The target is a MarR family transcriptional regulator from Actinomycetes.

Target sequence: MMRRGVAERGLTTARAGLLWVLFHGGPMTQRALATRLRVTPRNVTGLLDALEADELVVRGPHPTDRRALLVSLTERGRALTTALRGGRDELAVALFGDIPGPRLEAFHTELETVLERLRAAGATPPRSPSEPARPHGRSD

Starting minibinder: SRGRRYRRLLLLLMLLAVRSPAVRRALERVARSPGSEPMRFFVSAARSAARDGSPAARDFLEDFFRD

Predicted structure:
Amino acid sequence: MMRRGVAERGLTTARAGLLWVLFHGGPMTQRALATRLRVTPRNVTGLLDALEADELVVRGPHPTDRRALLVSLTERGRALTTALRGGRDELAVALFGDIPGPRLEAFHTELETVLERLRAAGATPPRSPSEPARPHGRSD
Amino acid sequence: SRGRRYRRLLLLLMLLAVRSPAVRRALERVARSPGSEPMRFFVSAARSAARDGSPAARDFLEDFFRD
């Protein structure tokens, strides 16, 4: 357990999403977090319990609402979130940094086209093998 | 602006990984390298979004890679 990194510490996408919201938005209430993450108050409480147990967040008194808690990143939570951002940025540069801008734009367009075709194919039931399947006039 | 363009492309690649097991498997091979811990997490997020159809996993990918 103590030897685990980011993924091995049980950091789920829901927990990472909460950290990311705090990283960008600063301290906020549990209610605000539930709204931003589109989860129930009970669900956000569970996320915060886990994150606090891992010392990634802290809940403290709200400056103007005595019934609310203000959720903040700890130094450890900020460091973890910063490391995730750094990894993202490094990966993006490694993948695309040597590709000229016009070629990147062309690749972006093709990638969007591929994603749209995958979405359309997933939404369409299997068809008879008569004419090639063509969501957008493509032939097989 | 150039950094934002790279992040947009990475977002699209991660969304492709959600829909394509072949893309996920390729990224997982890259993620086995030492020091790839953030990459392993990103691939795990894509796998979760694919398996569960969870809005939370997809929302995370879109929010995180947008900025």

Every structure, gain, loss and neutral result described here was computed, not measured.

Round 1 changed the binder from G to L at position 3 and from P to R at position 38, likely an improvement. In helix 1, L3 settled against target D89, where glycine had made no lasting contact. In helix 3, R38 kept proline's contact with target G87, despite lying near the positive target R4. Neither change could be credited alone, and the pair became the reference, the best design so far.

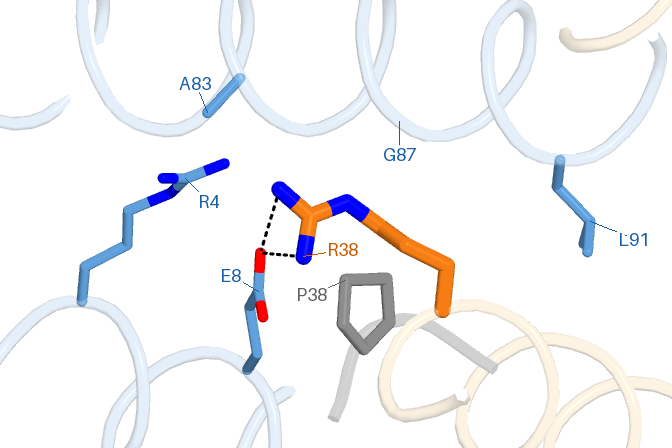
P to R at position 38, with the old side chain gray, the new one orange, and target residues including R4, G87 and L91 blue. Throughout, dashed lines are the polar contacts of just the one model drawn; some don't hold up in repeat predictions, and the text doesn't count them.

Round 2, L to E at position 3, was predicted to be strongly unfavorable. Glutamate gave up leucine's contact with target D89 and found no replacement. Repulsion between the two acidic side chains was a plausible cause, and L3 stayed.

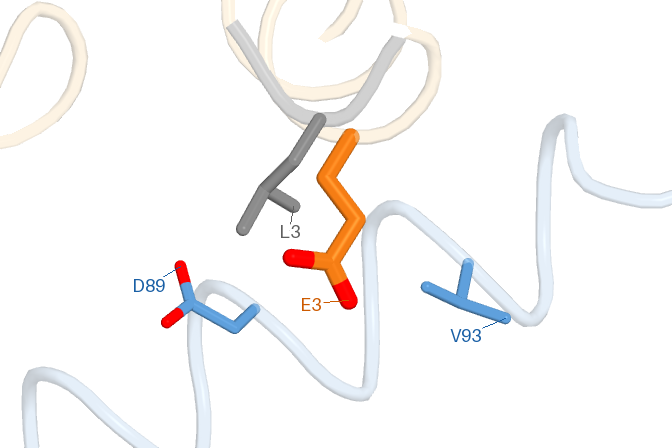
L to E at position 3, with target D89 and V93.

My read on round 3, R to F at position 19: probably a loss in affinity. Arginine in helix 1 had rested on target L118, near the like-charged R119. Phenylalanine removed that charge pairing and touched both target L115 and L118, so the contacts did not explain the loss. The reference kept arginine.

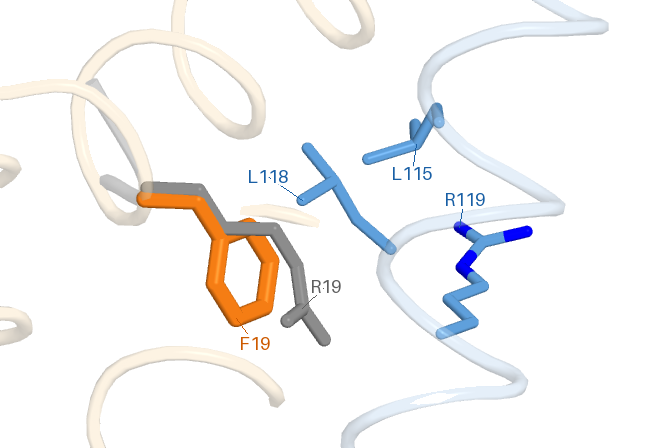
R to F at position 19, with target L115, L118 and R119.

When round 4 changed F to L at position 64, predicted binding stayed put. The smaller side chain in helix 4 lost its packing against target L84 and R88, but the contact with W20 and the backbone hydrogen bond to R88 survived. The change was not adopted.

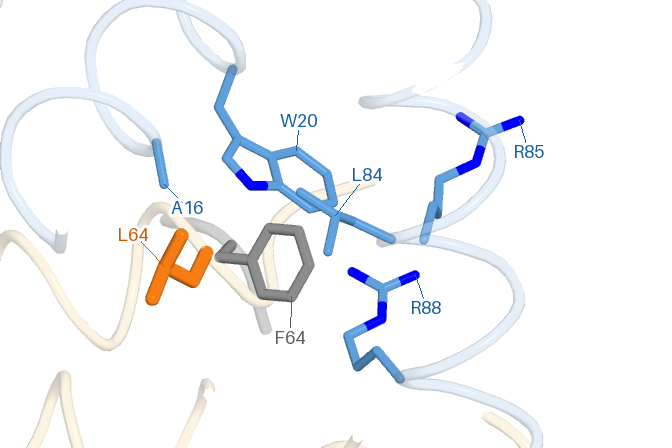
F to L at position 64, with target W20, L84 and R88.

In round 5, A to F at position 45 was likely an improvement. Alanine in helix 3 had reached only target T13, whereas the ring also met L11 and A16, probably covering nonpolar surface that a methyl group left open. Binder R38 also gained contacts with target E90 and L91. F45 joined the reference.

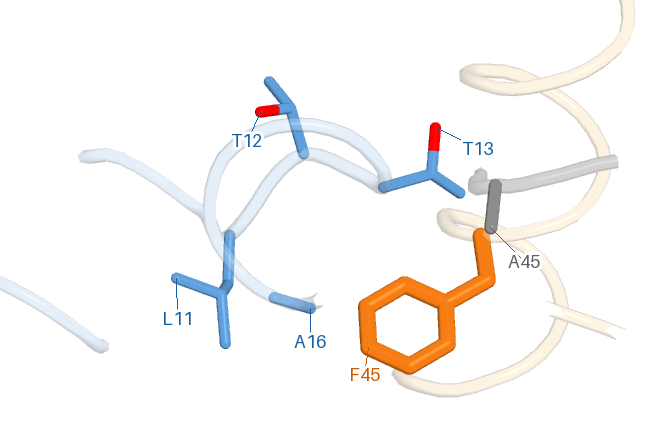
A to F at position 45, with target L11, T13 and A16.

Round 6, R to K at position 2, had no real predicted effect. Arginine near the start of helix 1 had only grazed target G97, and lysine held no steady contact. Exchanging positive side chains at this edge seemed to matter little, and the reference stood.

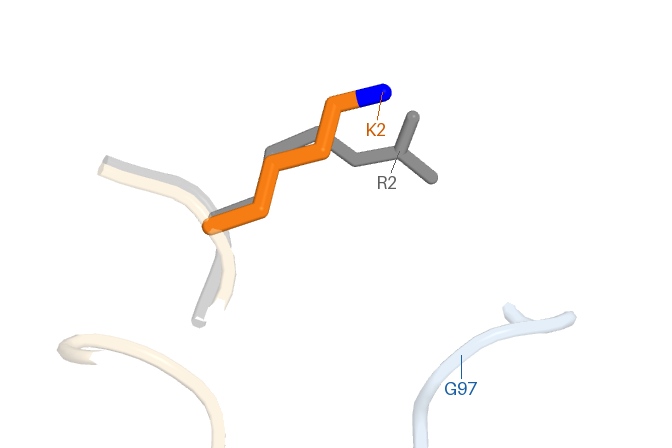
R to K at position 2, with target G97.

My read on round 7, R to W at position 7 with F to Q at position 42: probably a large loss in affinity. Tryptophan in helix 1 still lay against target R88, but replaced the salt bridge to D89 with packing and a hydrogen bond. Glutamine in helix 3 kept the contacts with target G87, R88 and L91, and hydrogen-bonded to the L84 backbone. Either the lost ion pair or a polar amide beside target L91 could have been responsible. Both changes were dropped.

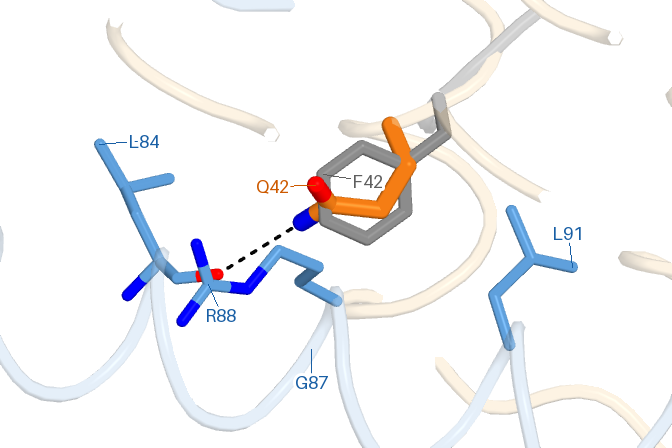
F to Q at position 42, with target L84, G87, R88 and L91.

When round 8 changed S to N at position 48 and P to I at position 55, predicted binding went down. Serine in helix 3 had nestled against target T12 and T13. Asparagine kept a hydrogen bond to T13 but lost both that packing and the bond to its backbone. In helix 4, isoleucine lost proline's faint contact with target R38. A poorer fit at the threonines was a possible cause, though not isolated, and neither change was kept.

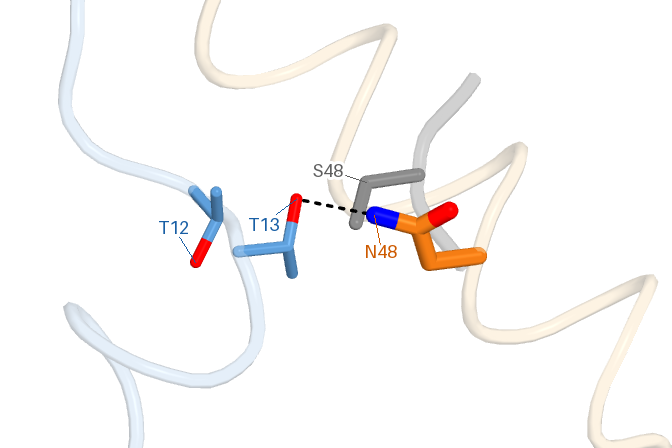
S to N at position 48, with target T12 and T13.

In round 9, R to P at position 38 with M to L at position 39 was likely a wash. Proline gave up the salt bridge to target E90 and only skimmed that surface, while position 39 shifted from target L95 to L91. Either the bridge was worth little or leucine compensated for it. The reference was unchanged.

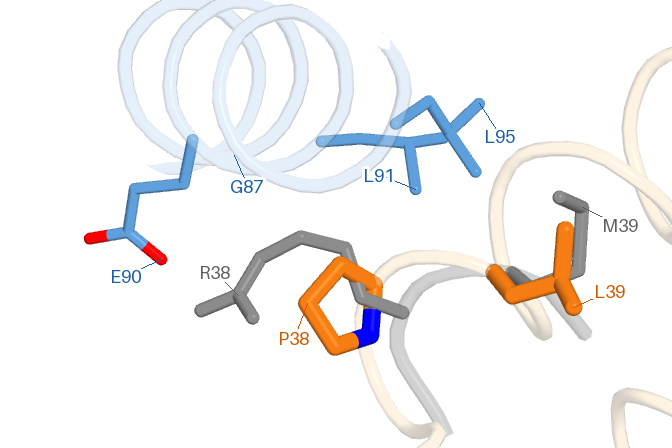
R to P at position 38 and M to L at position 39, with target G87, E90, L91 and L95.

Round 10, F to E at position 41, was predicted to be favorable. Phenylalanine in helix 3 had lain against target L11 and L84, while glutamate had no steady partner, so its own contacts did not explain the gain. However, binder F45 now reached target L84, and binder L10 met target R88 and F96, suggesting that removing the ring let other side chains seat better. E41 entered the reference.

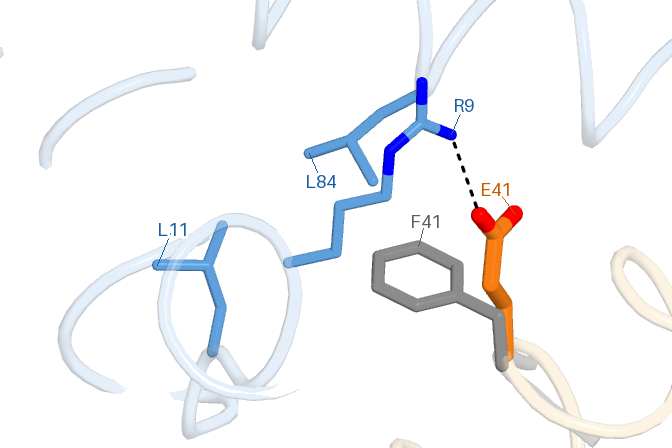
F to E at position 41, with target R9, L11 and L84.

My read on round 11, S to A at position 48: probably a loss in affinity. Serine had touched target T12 and hydrogen-bonded to the T13 backbone, whereas alanine merely brushed T13. Asparagine had lost the same interactions, pointing to a preference for a small, well-placed hydroxyl. Serine stayed.

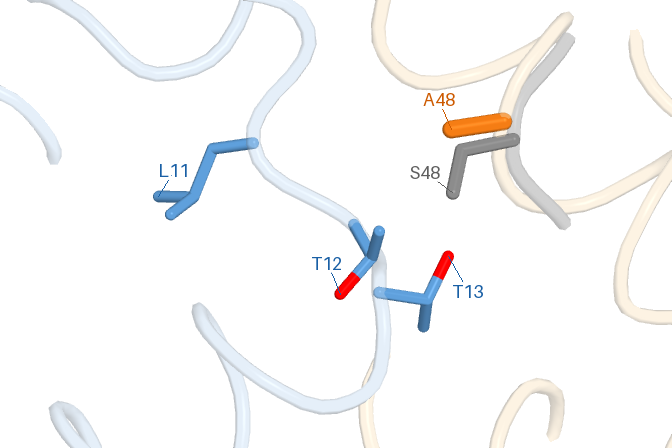
S to A at position 48, with target L11, T12 and T13.

When round 12 changed L to H at position 3, predicted binding held about level. Histidine left target D89 and lightly touched V93. This suggested that glutamate's earlier penalty came more from its charge than from lost leucine packing. The reference retained L3.

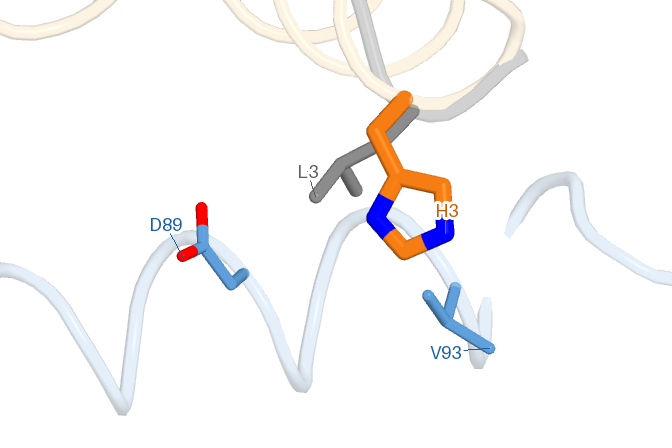
L to H at position 3, with target D89 and V93.

In round 13, L to F at position 13 with A to L at position 56 was likely a major setback. Both original residues had made only glancing contact. F13 in helix 1 now reached target F96, F107 and L111, and L56 in helix 4 reached target A14, L37 and V39. Meanwhile, binder L10 lost target F96, and binder L12 lost target H108 and E112. Added bulk at either position may have displaced established packing, and both changes were discarded.

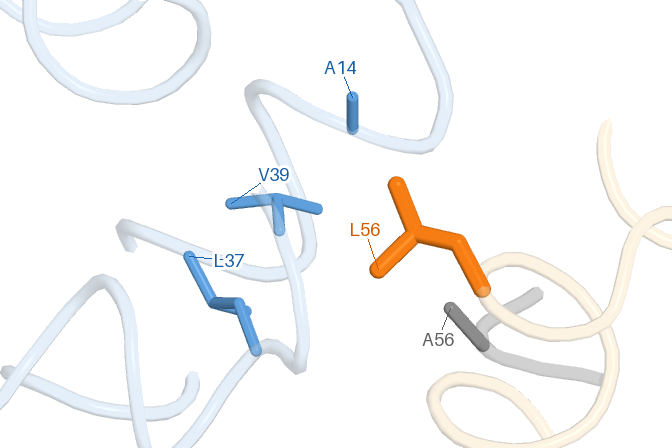
A to L at position 56, with target A14, L37 and V39.

Round 14, L to Y at position 9 with D to W at position 63, was predicted to be unfavorable. Tyrosine in helix 1 kept the contacts with target F96, L104 and H108 and added a hydrogen bond to E105. Tryptophan in helix 4 traded a hydrogen bond to target W20 for packing against W20 and V21. Binder L10 again lost target F96, and binder D67 lost its salt bridge to target R88. Those losses may have outweighed the additions, and neither change was carried forward.

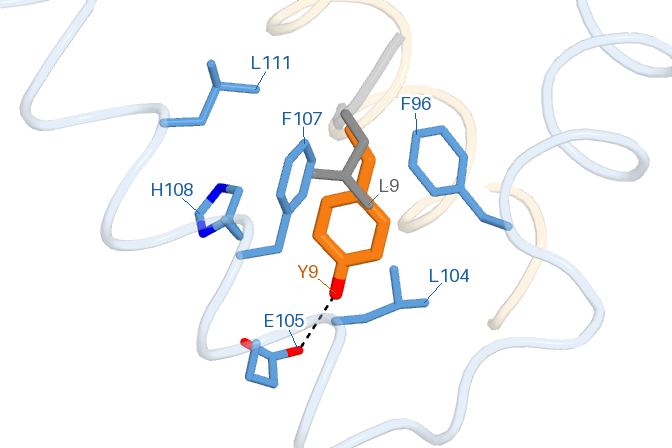
L to Y at position 9, with target F96, L104, E105 and H108.

My read on round 15, F to I at position 64: probably a large loss in affinity. Isoleucine kept target W20 and the backbone hydrogen bond to R88, but lost packing against L84, R85 and R88. Leucine had made the same contacts without penalty in an earlier reference, so contacts alone did not explain the drop. Isoleucine's branching near the backbone may have suited the helix poorly. F64 stayed.

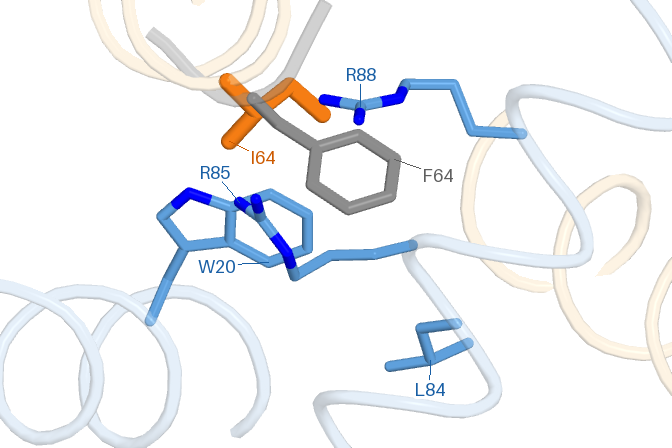
F to I at position 64, with target W20, L84, R85 and R88.

When round 16 changed L to F at position 61 and F to H at position 64, predicted binding fell sharply. In helix 4, F61 pressed on target T13, which leucine had only grazed, while binder F60 lost that contact. H64 retained only target W20, losing even the backbone hydrogen bond to target R88. The polar ring may have fitted badly, though F61 could have shared the blame. Neither was kept.

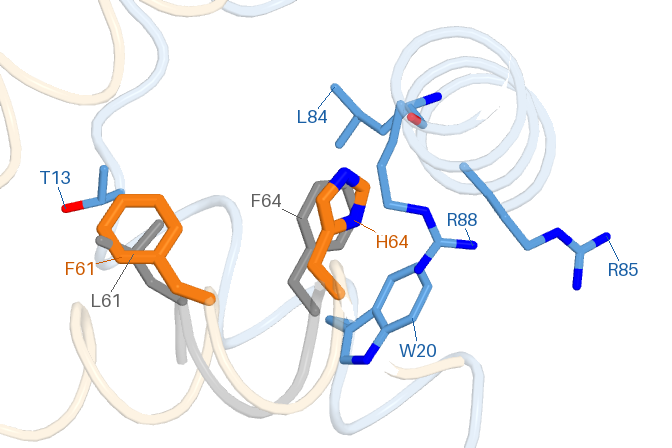
L to F at position 61 and F to H at position 64, with target T13, W20, L84, R85 and R88.

The best design was the round 10 reference, carrying L3, R38, E41 and F45. It was predicted to bind far better than the start, with a confidently modelled interface.

Final sequence: SRLRRYRRLLLLLMLLAVRSPAVRRALERVARSPGSERMREFVSFARSAARDGSPAARDFLEDFFRD

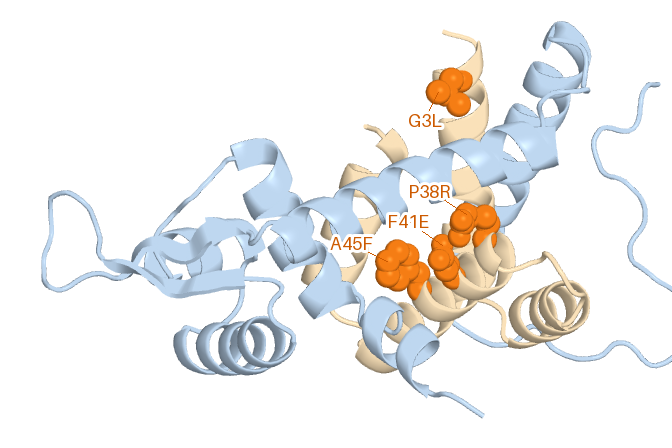
The final complex, with the target pale blue, the binder pale orange and side chains that differ from the start as orange spheres.

Overall, the predictions favored nonpolar packing bordered by polar contacts. In helix 1, binder Y6, L9, L10 and L12 covered the target surface around L91, F96, L104 and L111, while binder R5 and R7 paired with target E105 and D89. Aromatic rings at binder positions 45, 60 and 64 covered target A16, W20, L84 and R88, although leucine was tolerated at 64 in an earlier design. Position 48 favored serine against the target T13 backbone, position 41 glutamate over phenylalanine, and position 19 arginine over phenylalanine. Position 3 accepted leucine or histidine.

The predictions argued against glutamate at position 3 and isoleucine at 64. Less certainly, because these came in paired changes, they also disfavored polar residues at 42 and 64 and extra bulk at 7, 9, 13, 56, 61 and 63, where new contacts tended to come at the expense of existing ones.